# Teaching a nanobody to hold a LysR-type DNA-binding domain

Target, HTH lysR-type domain-containing protein from Actinomycetes: MSLTALRVFRAVAEQGTFTTAAASLGYTQSAVSRQIAAIERVAGAELLERRRDGVRLTAAGRVVMRCAAVVLDEIDATARELSGLPGEAGTVRLG

Starting binder, a nanobody numbered straight along its chain: QVQLQESGGGLVQPGGSLRLSCAASGLIFSYEAMGWFRQAPGKEREFVAMISSDGDITDYADSVKGRFTISRDNGKNTVYLQMDSLKPEDTAVYYCAAFFLVGGRRPIEEDIDSWGQGTQVTVSS

A model of the two together, with the target as the first chain:
Amino acid sequence: MSLTALRVFRAVAEQGTFTTAAASLGYTQSAVSRQIAAIERVAGAELLERRRDGVRLTAAGRVVMRCAAVVLDEIDATARELSGLPGEAGTVRLG
Amino acid sequence: QVQLQESGGGLVQPGGSLRLSCAASGLIFSYEAMGWFRQAPGKEREFVAMISSDGDITDYADSVKGRFTISRDNGKNTVYLQMDSLKPEDTAVYYCAAFFLVGGRRPIEEDIDSWGQGTQVTVSS
Repeated sequence: MSLTALRVFRAVAEQGTFTTAAASLGYTQSAVSRQIAAIERVAGAELLERRRDGVRLTAAGRVVMRCAAVVLDEIDATARELSGLPGEAGTVRLG
Repeated sequence: QVQLQESGGGLVQPGGSLRLSCAASGLIFSYEAMGWFRQAPGKEREFVAMISSDGDITDYADSVKGRFTISRDNGKNTVYLQMDSLKPEDTAVYYCAAFFLVGGRRPIEEDIDSWGQGTQVTVSS
């Protein structure tokens, strides 16, 4: 399970469709679909389901989204700490 | 182990005001959208208000729009519902809810991953 897959999963939920998530990330729709398929395979369950009003999170999707929140929050905190180190000239990126 | 604890309910006369609070723990509050639902006696639980994780998106049921204001303080992991111009029909148990906002859409009950215990609001003449 990659940080990219977690960020893609969060973007699909936030945007509500695969198409708008792909646009917001600068990815193709097929790349977004592959990342969602990969994380669902690792989870052993569907994380999203299509409804007439767009995508919704499944019960498993809500579990993984909470996990994603913890992981991404920790990564962001680490990046901020690294950016505060003496002698750094630019932004430090993780993942 | 997510915990949502409401406070601020009570008895108030019509036209009065109350401020509900909901303190959250066991979640990354800055990643969670928050909302309020209410259940009047003999009725189904209904949506009242929601606020996105960063506070930029709010939504209100038509019946409370202009009278209720939802807000959040991410430093205190707390969401608030300021209720003004209260009416007898606002009498209900009010529930705090945490959820992940999907497509900016108003949540339904099956979207909610955590509920508070509820706080009673009674508006009587």

Everything reported here, structures and outcomes alike, is computed prediction; none of it comes from a binding assay.

## Gly103Met/Arg105Tyr

Is Gly103Met/Arg105Tyr, a pair of replacements in the binder's CDR3, an upgrade over the parent for predicted binding?

No, it's predicted to be a large downgrade, so the starting design stays the parent. There, the backbone of the binder's Gly103 hydrogen-bonds with the backbone of the target's Ala13. Arg105 forms a salt bridge with the target's Asp53, and its side chain hydrogen-bonds to the backbone of Asp53 and Val55. The variant's placement is too uncertain to read new contacts. One likely factor is that tyrosine lacks arginine's positive charge, but the pair cannot be separated.

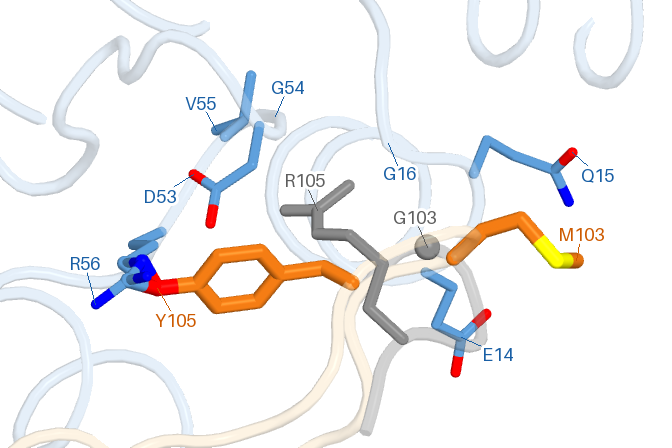
Close-up of Arg105Tyr and Gly103Met, with the old side chains gray, the new ones orange, and target residues including Ala13's neighbor Glu14, Asp53, Val55 and Arg56 in blue. The close-ups each come from a single predicted structure, whose polar contacts are dashed; the text goes by what most predictions agree on, which may be fewer bonds.

## Glu32Tyr

Could you kindly advise me whether Glu32Tyr, in CDR1, weakens or strengthens the predicted grip of this binder on the target?

It strengthens it, by prediction, and Tyr32 is carried forward. The gain is surprising on paper: Glu32 forms a salt bridge with the target's Arg66, while Tyr32 only grazes that arginine. The listed contacts don't explain why losing a charge pair helps.

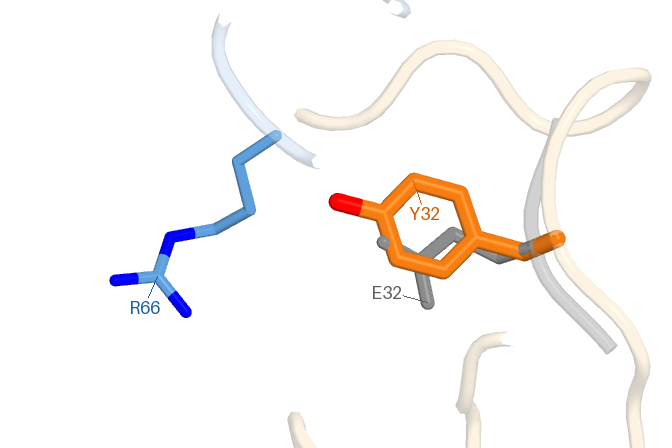
Close-up of Glu32Tyr beside the target's Arg66.

## Ile28Phe/Tyr31Leu

With respect to the target, would you kindly let me know whether the Ile28Phe/Tyr31Leu variant, changed twice in CDR1, is predicted to be an improvement on the parent?

No, a large step backward is predicted, and both replacements are dropped. Phe28 keeps Ile28's packing against the target's Val70 and Asp73. Leu31 still packs on Ala69 and Asp73, but loses Tyr31's contacts with Arg10 and Leu72 and its hydrogen bond to Asp76. Leucine's side chain cannot hydrogen-bond, which may contribute, though this trial alone cannot divide the blame.

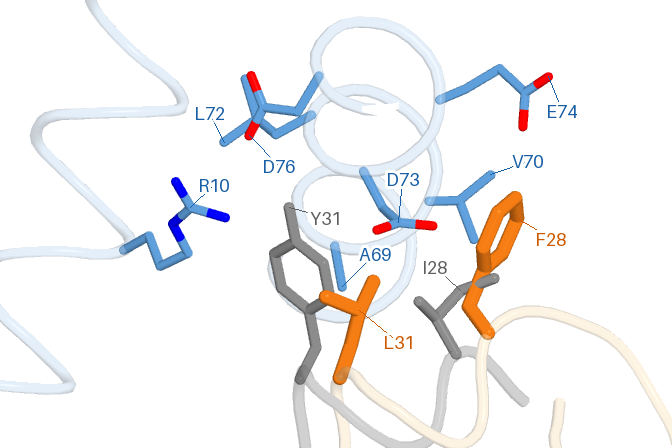
Close-up of Tyr31Leu and Ile28Phe, with target residues including Arg10, Ala69, Val70, Leu72, Asp73 and Asp76.

## Ile28Pro/Val102Leu

If we introduced Ile28Pro in CDR1 and Val102Leu in CDR3, should we expect the binder to improve?

Yes, improvement is expected, and both replacements join the parent. Pro28 packs on the target's Ala69 as well as Val70 and Asp73. Leu102 keeps Leu57 but gives up Val102's contacts with Ala13 and Val55. Elsewhere, the backbone of the binder's Tyr31 gains a hydrogen bond to Arg10, Tyr31 also packs on Asp76, and Phe100 reaches Ala69. The broader CDR1 contact may help, but the two changes arrive together and their shares are unknown.

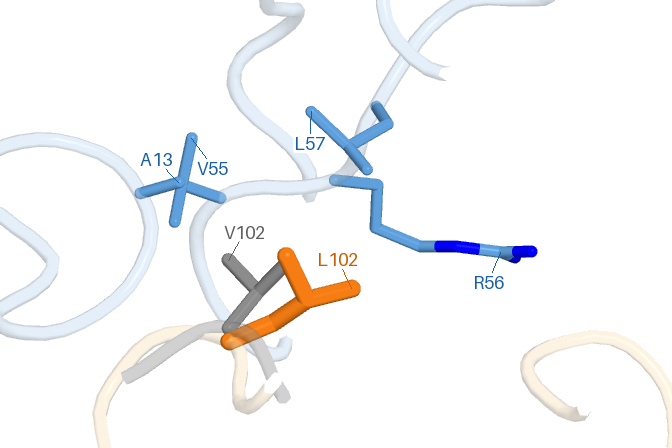
Close-up of Val102Leu, with the target's Ala13, Val55, Arg56 and Leu57.

## Ile108Ala/Asp113Glu

Is Ile108Ala/Asp113Glu, another CDR3 pair, an upgrade over the parent for binding?

Yes, it's a predicted upgrade, and both replacements are kept. Residue 108 has no steady contact with the target before or after. Asp113 forms a salt bridge with the target's Arg66; Glu113 forms salt bridges with both Arg62 and Arg66. Meanwhile, Asp111 loses its backbone hydrogen bond to Arg62. Glutamate's longer acidic side chain may suit this pair of arginines, although the effect of Ile108Ala is not isolated.

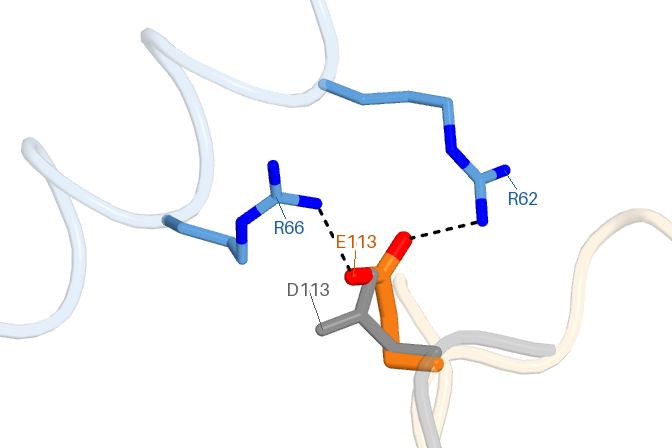
Close-up of Asp113Glu, with the target's Arg62 and Arg66.

## Tyr32Leu

Could you kindly advise me whether Tyr32Leu weakens or strengthens the computed grip of this binder on the target?

It weakens it, according to the prediction, and Tyr32 stays. In the parent, Tyr32 lightly touches the target's Arg66 and Ala69; Leu32 has no steady contact there. Even a light touch may count, and leucine lacks tyrosine's aromatic ring and polar hydroxyl.

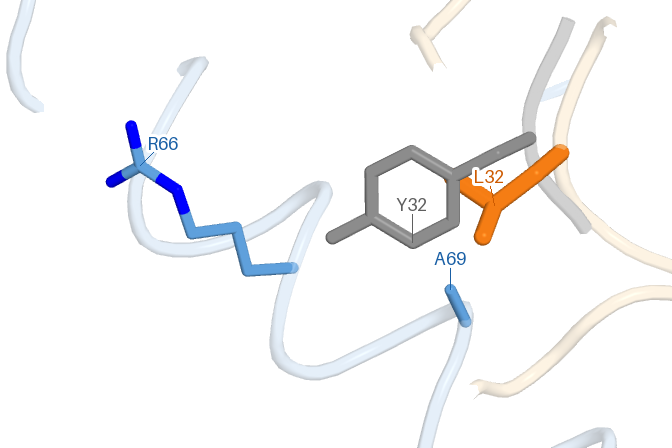
Close-up of Tyr32Leu, with the target's Arg66 and Ala69.

## Tyr32Asp/Gly103Arg

With respect to the target, would you kindly let me know whether the Tyr32Asp/Gly103Arg variant is predicted to be an improvement on the parent?

No, it is predicted to be a large step backward, and the parent is unchanged. Its Gly103 pairs backbone to backbone with the target's Ala13 and Glu14, while Tyr32 makes only light contact. The model gives no dependable placement for the variant, so its contacts cannot be compared. Arginine's bulk may be hard to fit where glycine has no side chain, but Tyr32Asp could also contribute.

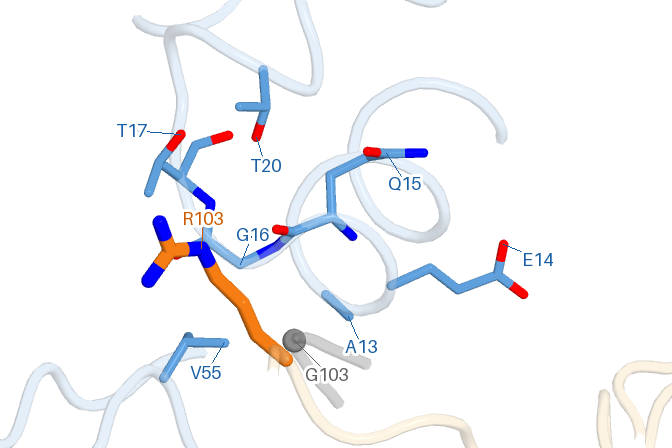
Close-up of Gly103Arg, with the variant laid onto the earlier design's pose and target residues including Ala13, Glu14, Gln15, Gly16 and Val55.

## Phe100Ile

If we introduced Phe100Ile in CDR3, should we expect the binder to improve?

No, expect a large decline; Phe100 stays. It packs on the target's Met65 and Arg66, whereas Ile100 keeps only Met65. Other contacts go too: Arg105 no longer packs on Gly54, and the salt bridges from Asp111 to Arg56 and from Glu113 to Arg62 disappear. Isoleucine is greasy but not aromatic, so the lost ring is a plausible cause.

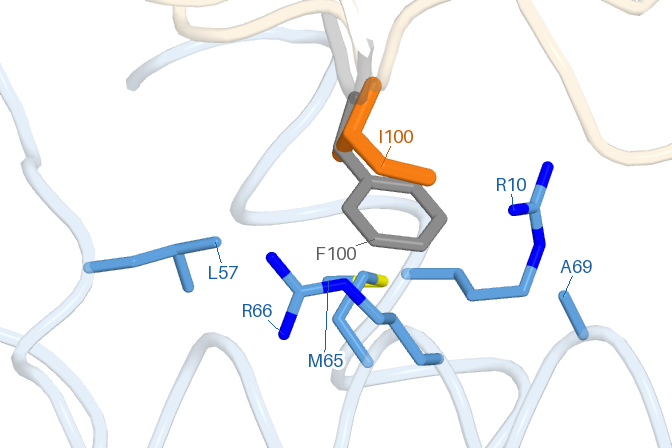
Close-up of Phe100Ile, with the target's Arg10, Leu57, Met65, Arg66 and Ala69.

## Leu102Tyr/Arg105Gln

Is Leu102Tyr/Arg105Gln an upgrade over the parent for predicted binding?

No, it's a large downgrade in the prediction, and neither replacement is kept. Leu102 packs on the target's Ala13 and Leu57; Tyr102 keeps only Leu57. Arg105's side chain hydrogen-bonds to the backbone of Asp53 and Val55, but Gln105 instead hydrogen-bonds to Arg56. Gly104 also loses its backbone pairing with Glu14. Glutamine is polar but uncharged, so it may replace arginine poorly beside Asp53; the pair leaves that unproven.

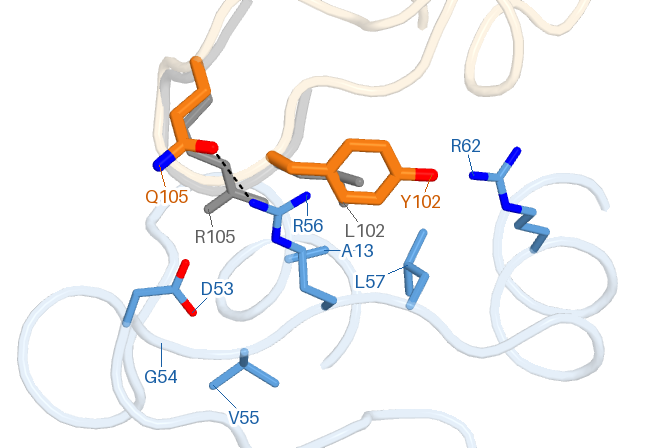
Close-up of Leu102Tyr and Arg105Gln, with target residues including Ala13, Asp53, Val55, Arg56 and Leu57.

## Tyr31Glu/Arg105Leu

Could you kindly advise me whether Tyr31Glu/Arg105Leu weakens or strengthens the modelled grip of this binder on the target?

It weakens it greatly, by prediction, and the parent stands. Glu31 gains a salt bridge with the target's Arg10 but sits near the like-charged Asp73 and Asp76, losing Tyr31's hydrogen bond to Asp76. Leu105 merely brushes Asp53, without Arg105's hydrogen bonds. Asp111 gains a backbone hydrogen bond to Arg62, while Gly104 loses its pairing with Glu14. Repulsion between acids may offset the new salt bridge, though both replacements could do harm.

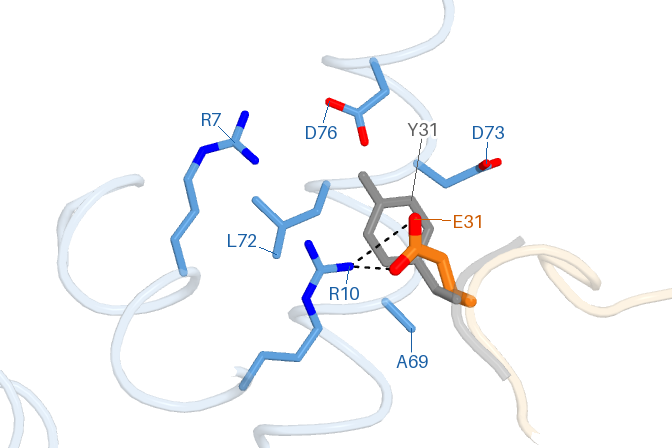
Close-up of Tyr31Glu, with the target's Arg7, Arg10, Ala69, Leu72, Asp73 and Asp76.

## Tyr32Glu/Phe100Gln

With respect to the target, would you kindly let me know whether the Tyr32Glu/Phe100Gln variant is predicted to be an improvement on the parent?

No, the prediction is a large step backward, and both replacements are rejected. Glu32 has no steady contact. Gln100 trades Phe100's packing on the target's Met65 and Arg66 for a hydrogen bond to Arg10. Leu102 loses Ala13, and Arg105 loses its hydrogen bond to Asp53's backbone and its packing on Gly54. A polar side chain may be a poor substitute for an aromatic one beside Met65, but Tyr32Glu clouds the comparison.

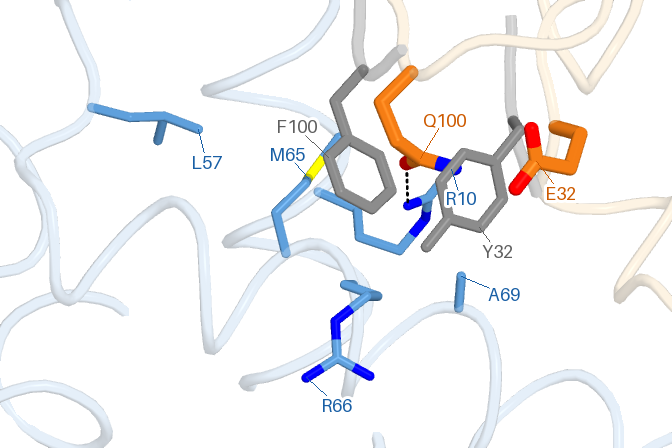
Close-up of Phe100Gln and Tyr32Glu, with the target's Arg10, Leu57, Met65, Arg66 and Ala69.

## Ser53Phe/Phe100Ile

If we introduced Ser53Phe in CDR2 together with Phe100Ile in CDR3, should we expect the binder to improve?

No, expect a large decline, with the parent retained. Ser53 lightly touches the target's Arg10 and Glu14; Phe53 packs on Glu14. Ile100 again keeps Met65 but loses Arg66. Arg105 loses its packing on Gly54 and its hydrogen bond to Val55's backbone, and Asp111 loses its salt bridge with Arg56. The new contact at 53 evidently does not rescue the prediction; Phe100Ile alone also fares far worse.

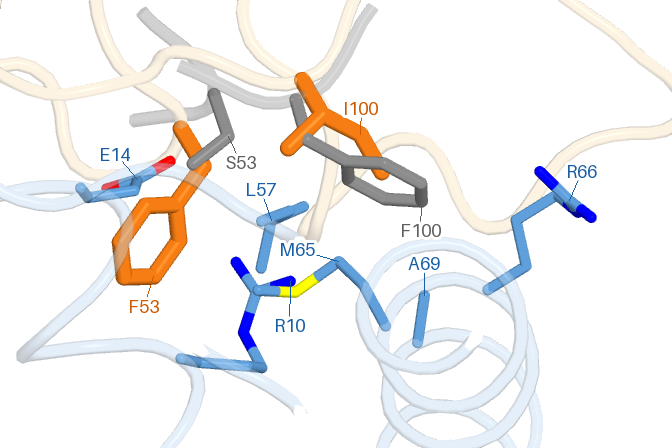
Close-up of Phe100Ile and Ser53Phe, with target residues including Arg10, Glu14, Met65 and Arg66.

## Pro28Thr/Glu113Asp

Is Pro28Thr/Glu113Asp an upgrade over the parent for binding?

No, it's predicted to be a large downgrade, so Pro28 and Glu113 remain. Thr28 keeps the target's Ala69 and Asp73 but loses Val70. Asp113 retains the salt bridge with Arg66 but not the one with Arg62. Tyr31 also stops packing on Asp76, and Gly104 loses its pairing with Glu14. The shorter acid may reach less well, but neither replacement is tested alone.

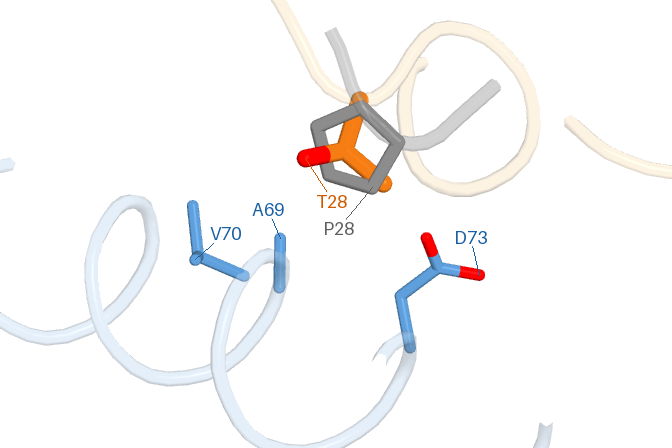
Close-up of Pro28Thr, with the target's Ala69, Val70 and Asp73.

## Tyr31Thr/Glu110Asp

Could you kindly advise me whether Tyr31Thr/Glu110Asp weakens or strengthens the predicted grip of this binder on the target?

It weakens it greatly, by prediction, and neither replacement is carried forward. Thr31 packs only on the target's Ala69 and Asp73, losing Tyr31's hydrogen bonds to Arg10 and Asp76. In CDR3, Glu110 lightly touches Arg56 and Arg62; Asp110 touches only Arg62. Ser30 gains a hydrogen bond to Asp73. Threonine is polar but much smaller than tyrosine, which may explain the reduced contact at 31.

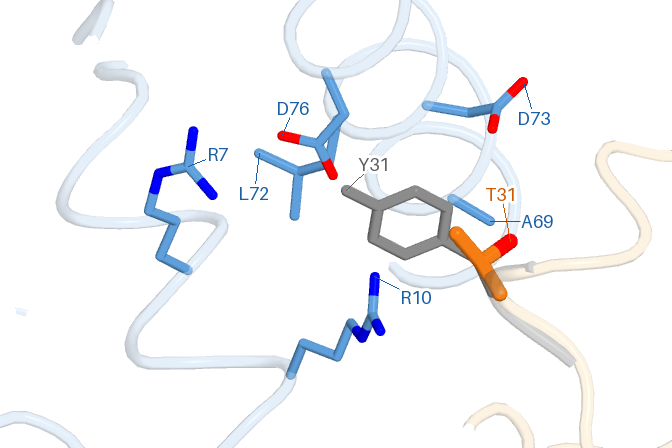
Close-up of Tyr31Thr, with the target's Arg7, Arg10, Ala69, Leu72, Asp73 and Asp76.

## Pro28Leu/Ser53Ile

With respect to the target, would you kindly let me know whether the Pro28Leu/Ser53Ile variant is predicted to be an improvement on the parent?

No, a large step backward is predicted, and the parent stays. Leu28 packs on the target's Arg66 and Val70 instead of Ala69, Val70 and Asp73, while Ile53 has no steady contact. Tyr31 gains Val70 and a hydrogen bond to Asp73 but loses Arg10 and Leu72. Arg105 gains a salt bridge with Asp53. The lost Tyr31 contacts may outweigh these gains, but the pair does not show which replacement is responsible.

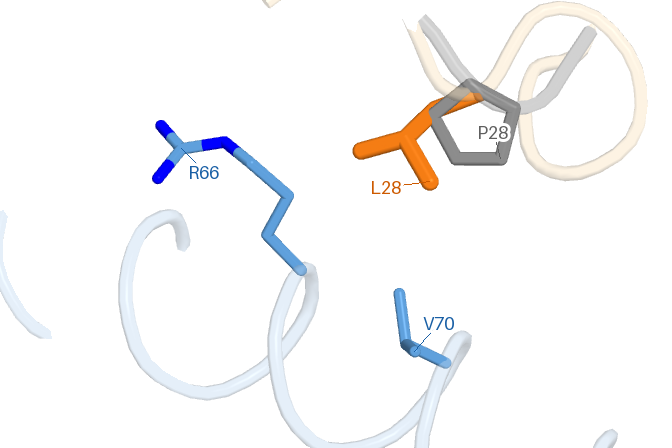
Close-up of Pro28Leu, with the old binder laid onto the new pose and the target's Arg66 and Val70.

## Tyr31Leu

If we introduced Tyr31Leu by itself, should we expect the binder to improve?

No, expect a large decline; Tyr31 stays. Leu31 keeps the backbone hydrogen bond to the target's Arg10 and still packs on Arg10, Ala69, Leu72 and Asp73. What it loses is the packing on Asp76 and the hydrogen bond to it. Asp111 gains a backbone hydrogen bond to Arg62 and Glu113 packs on Arg66, but Gly104 loses its pairing with Glu14. The missing polar group on residue 31 is a likely contributor.

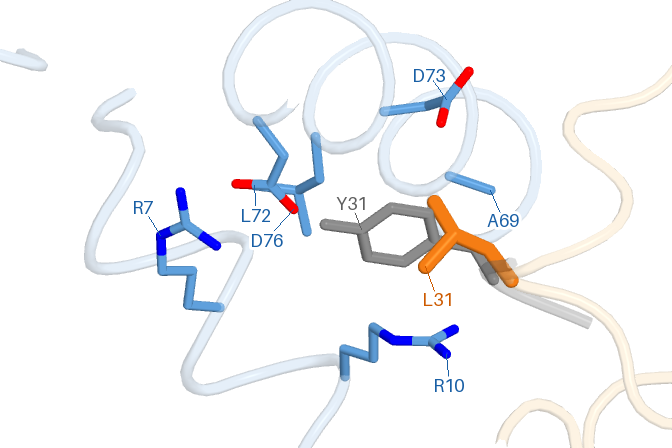
Close-up of Tyr31Leu, with the target's Arg7, Arg10, Ala69, Leu72, Asp73 and Asp76.

## The design that emerges

The best design carries Ile28Pro, Glu32Tyr, Val102Leu, Ile108Ala and Asp113Glu, and is predicted to be far better than the start.

Final binder: QVQLQESGGGLVQPGGSLRLSCAASGLPFSYYAMGWFRQAPGKEREFVAMISSDGDITDYADSVKGRFTISRDNGKNTVYLQMDSLKPEDTAVYYCAAFFLLGGRRPAEEDIESWGQGTQVTVSS

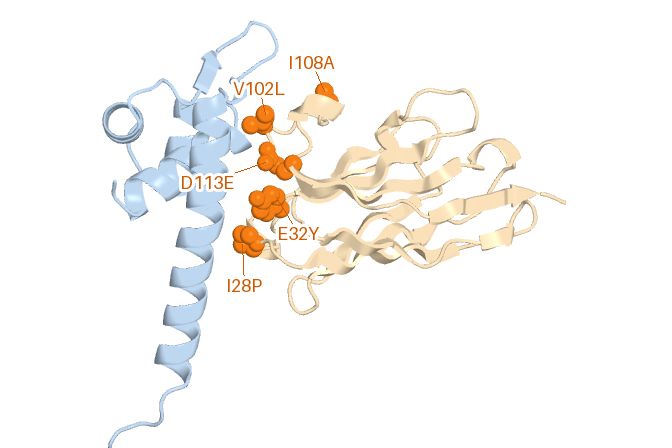
The whole final complex, with the target pale blue, the binder pale orange, and the side chains that differ from the start shown as orange spheres.

## What this target wants from a binder

The predictions favor tyrosine at 31, an aromatic side chain that can also hydrogen-bond to the target's Asp76. Leucine there fares far worse even alone; threonine and glutamate also fail, though alongside other changes. Position 100 favors phenylalanine against Met65 and Arg66. Isoleucine alone is a large loss, and glutamine in a pair does no better.

At 32, tyrosine is favored over both glutamate and leucine in single replacements, despite its light contact. Proline at 28 and leucine at 102 look useful, but they enter together, so their separate worth is unsettled.

Glutamate at 113 suits Arg62 and Arg66 in the model, though it is never tested alone. Arginine at 105 is worth keeping near Asp53 and Val55: tyrosine, glutamine and leucine all appear in failed pairs. Glycine at 103 also looks worth preserving for its backbone pairing, with the same caution about methionine and arginine.

The predictions therefore favor keeping the aromatic residues in place, matching acids to the target's arginines, and avoiding bulk at 103. They also warn against judging a replacement by one new contact: a gained salt bridge or hydrogen bond often accompanies a worse overall prediction.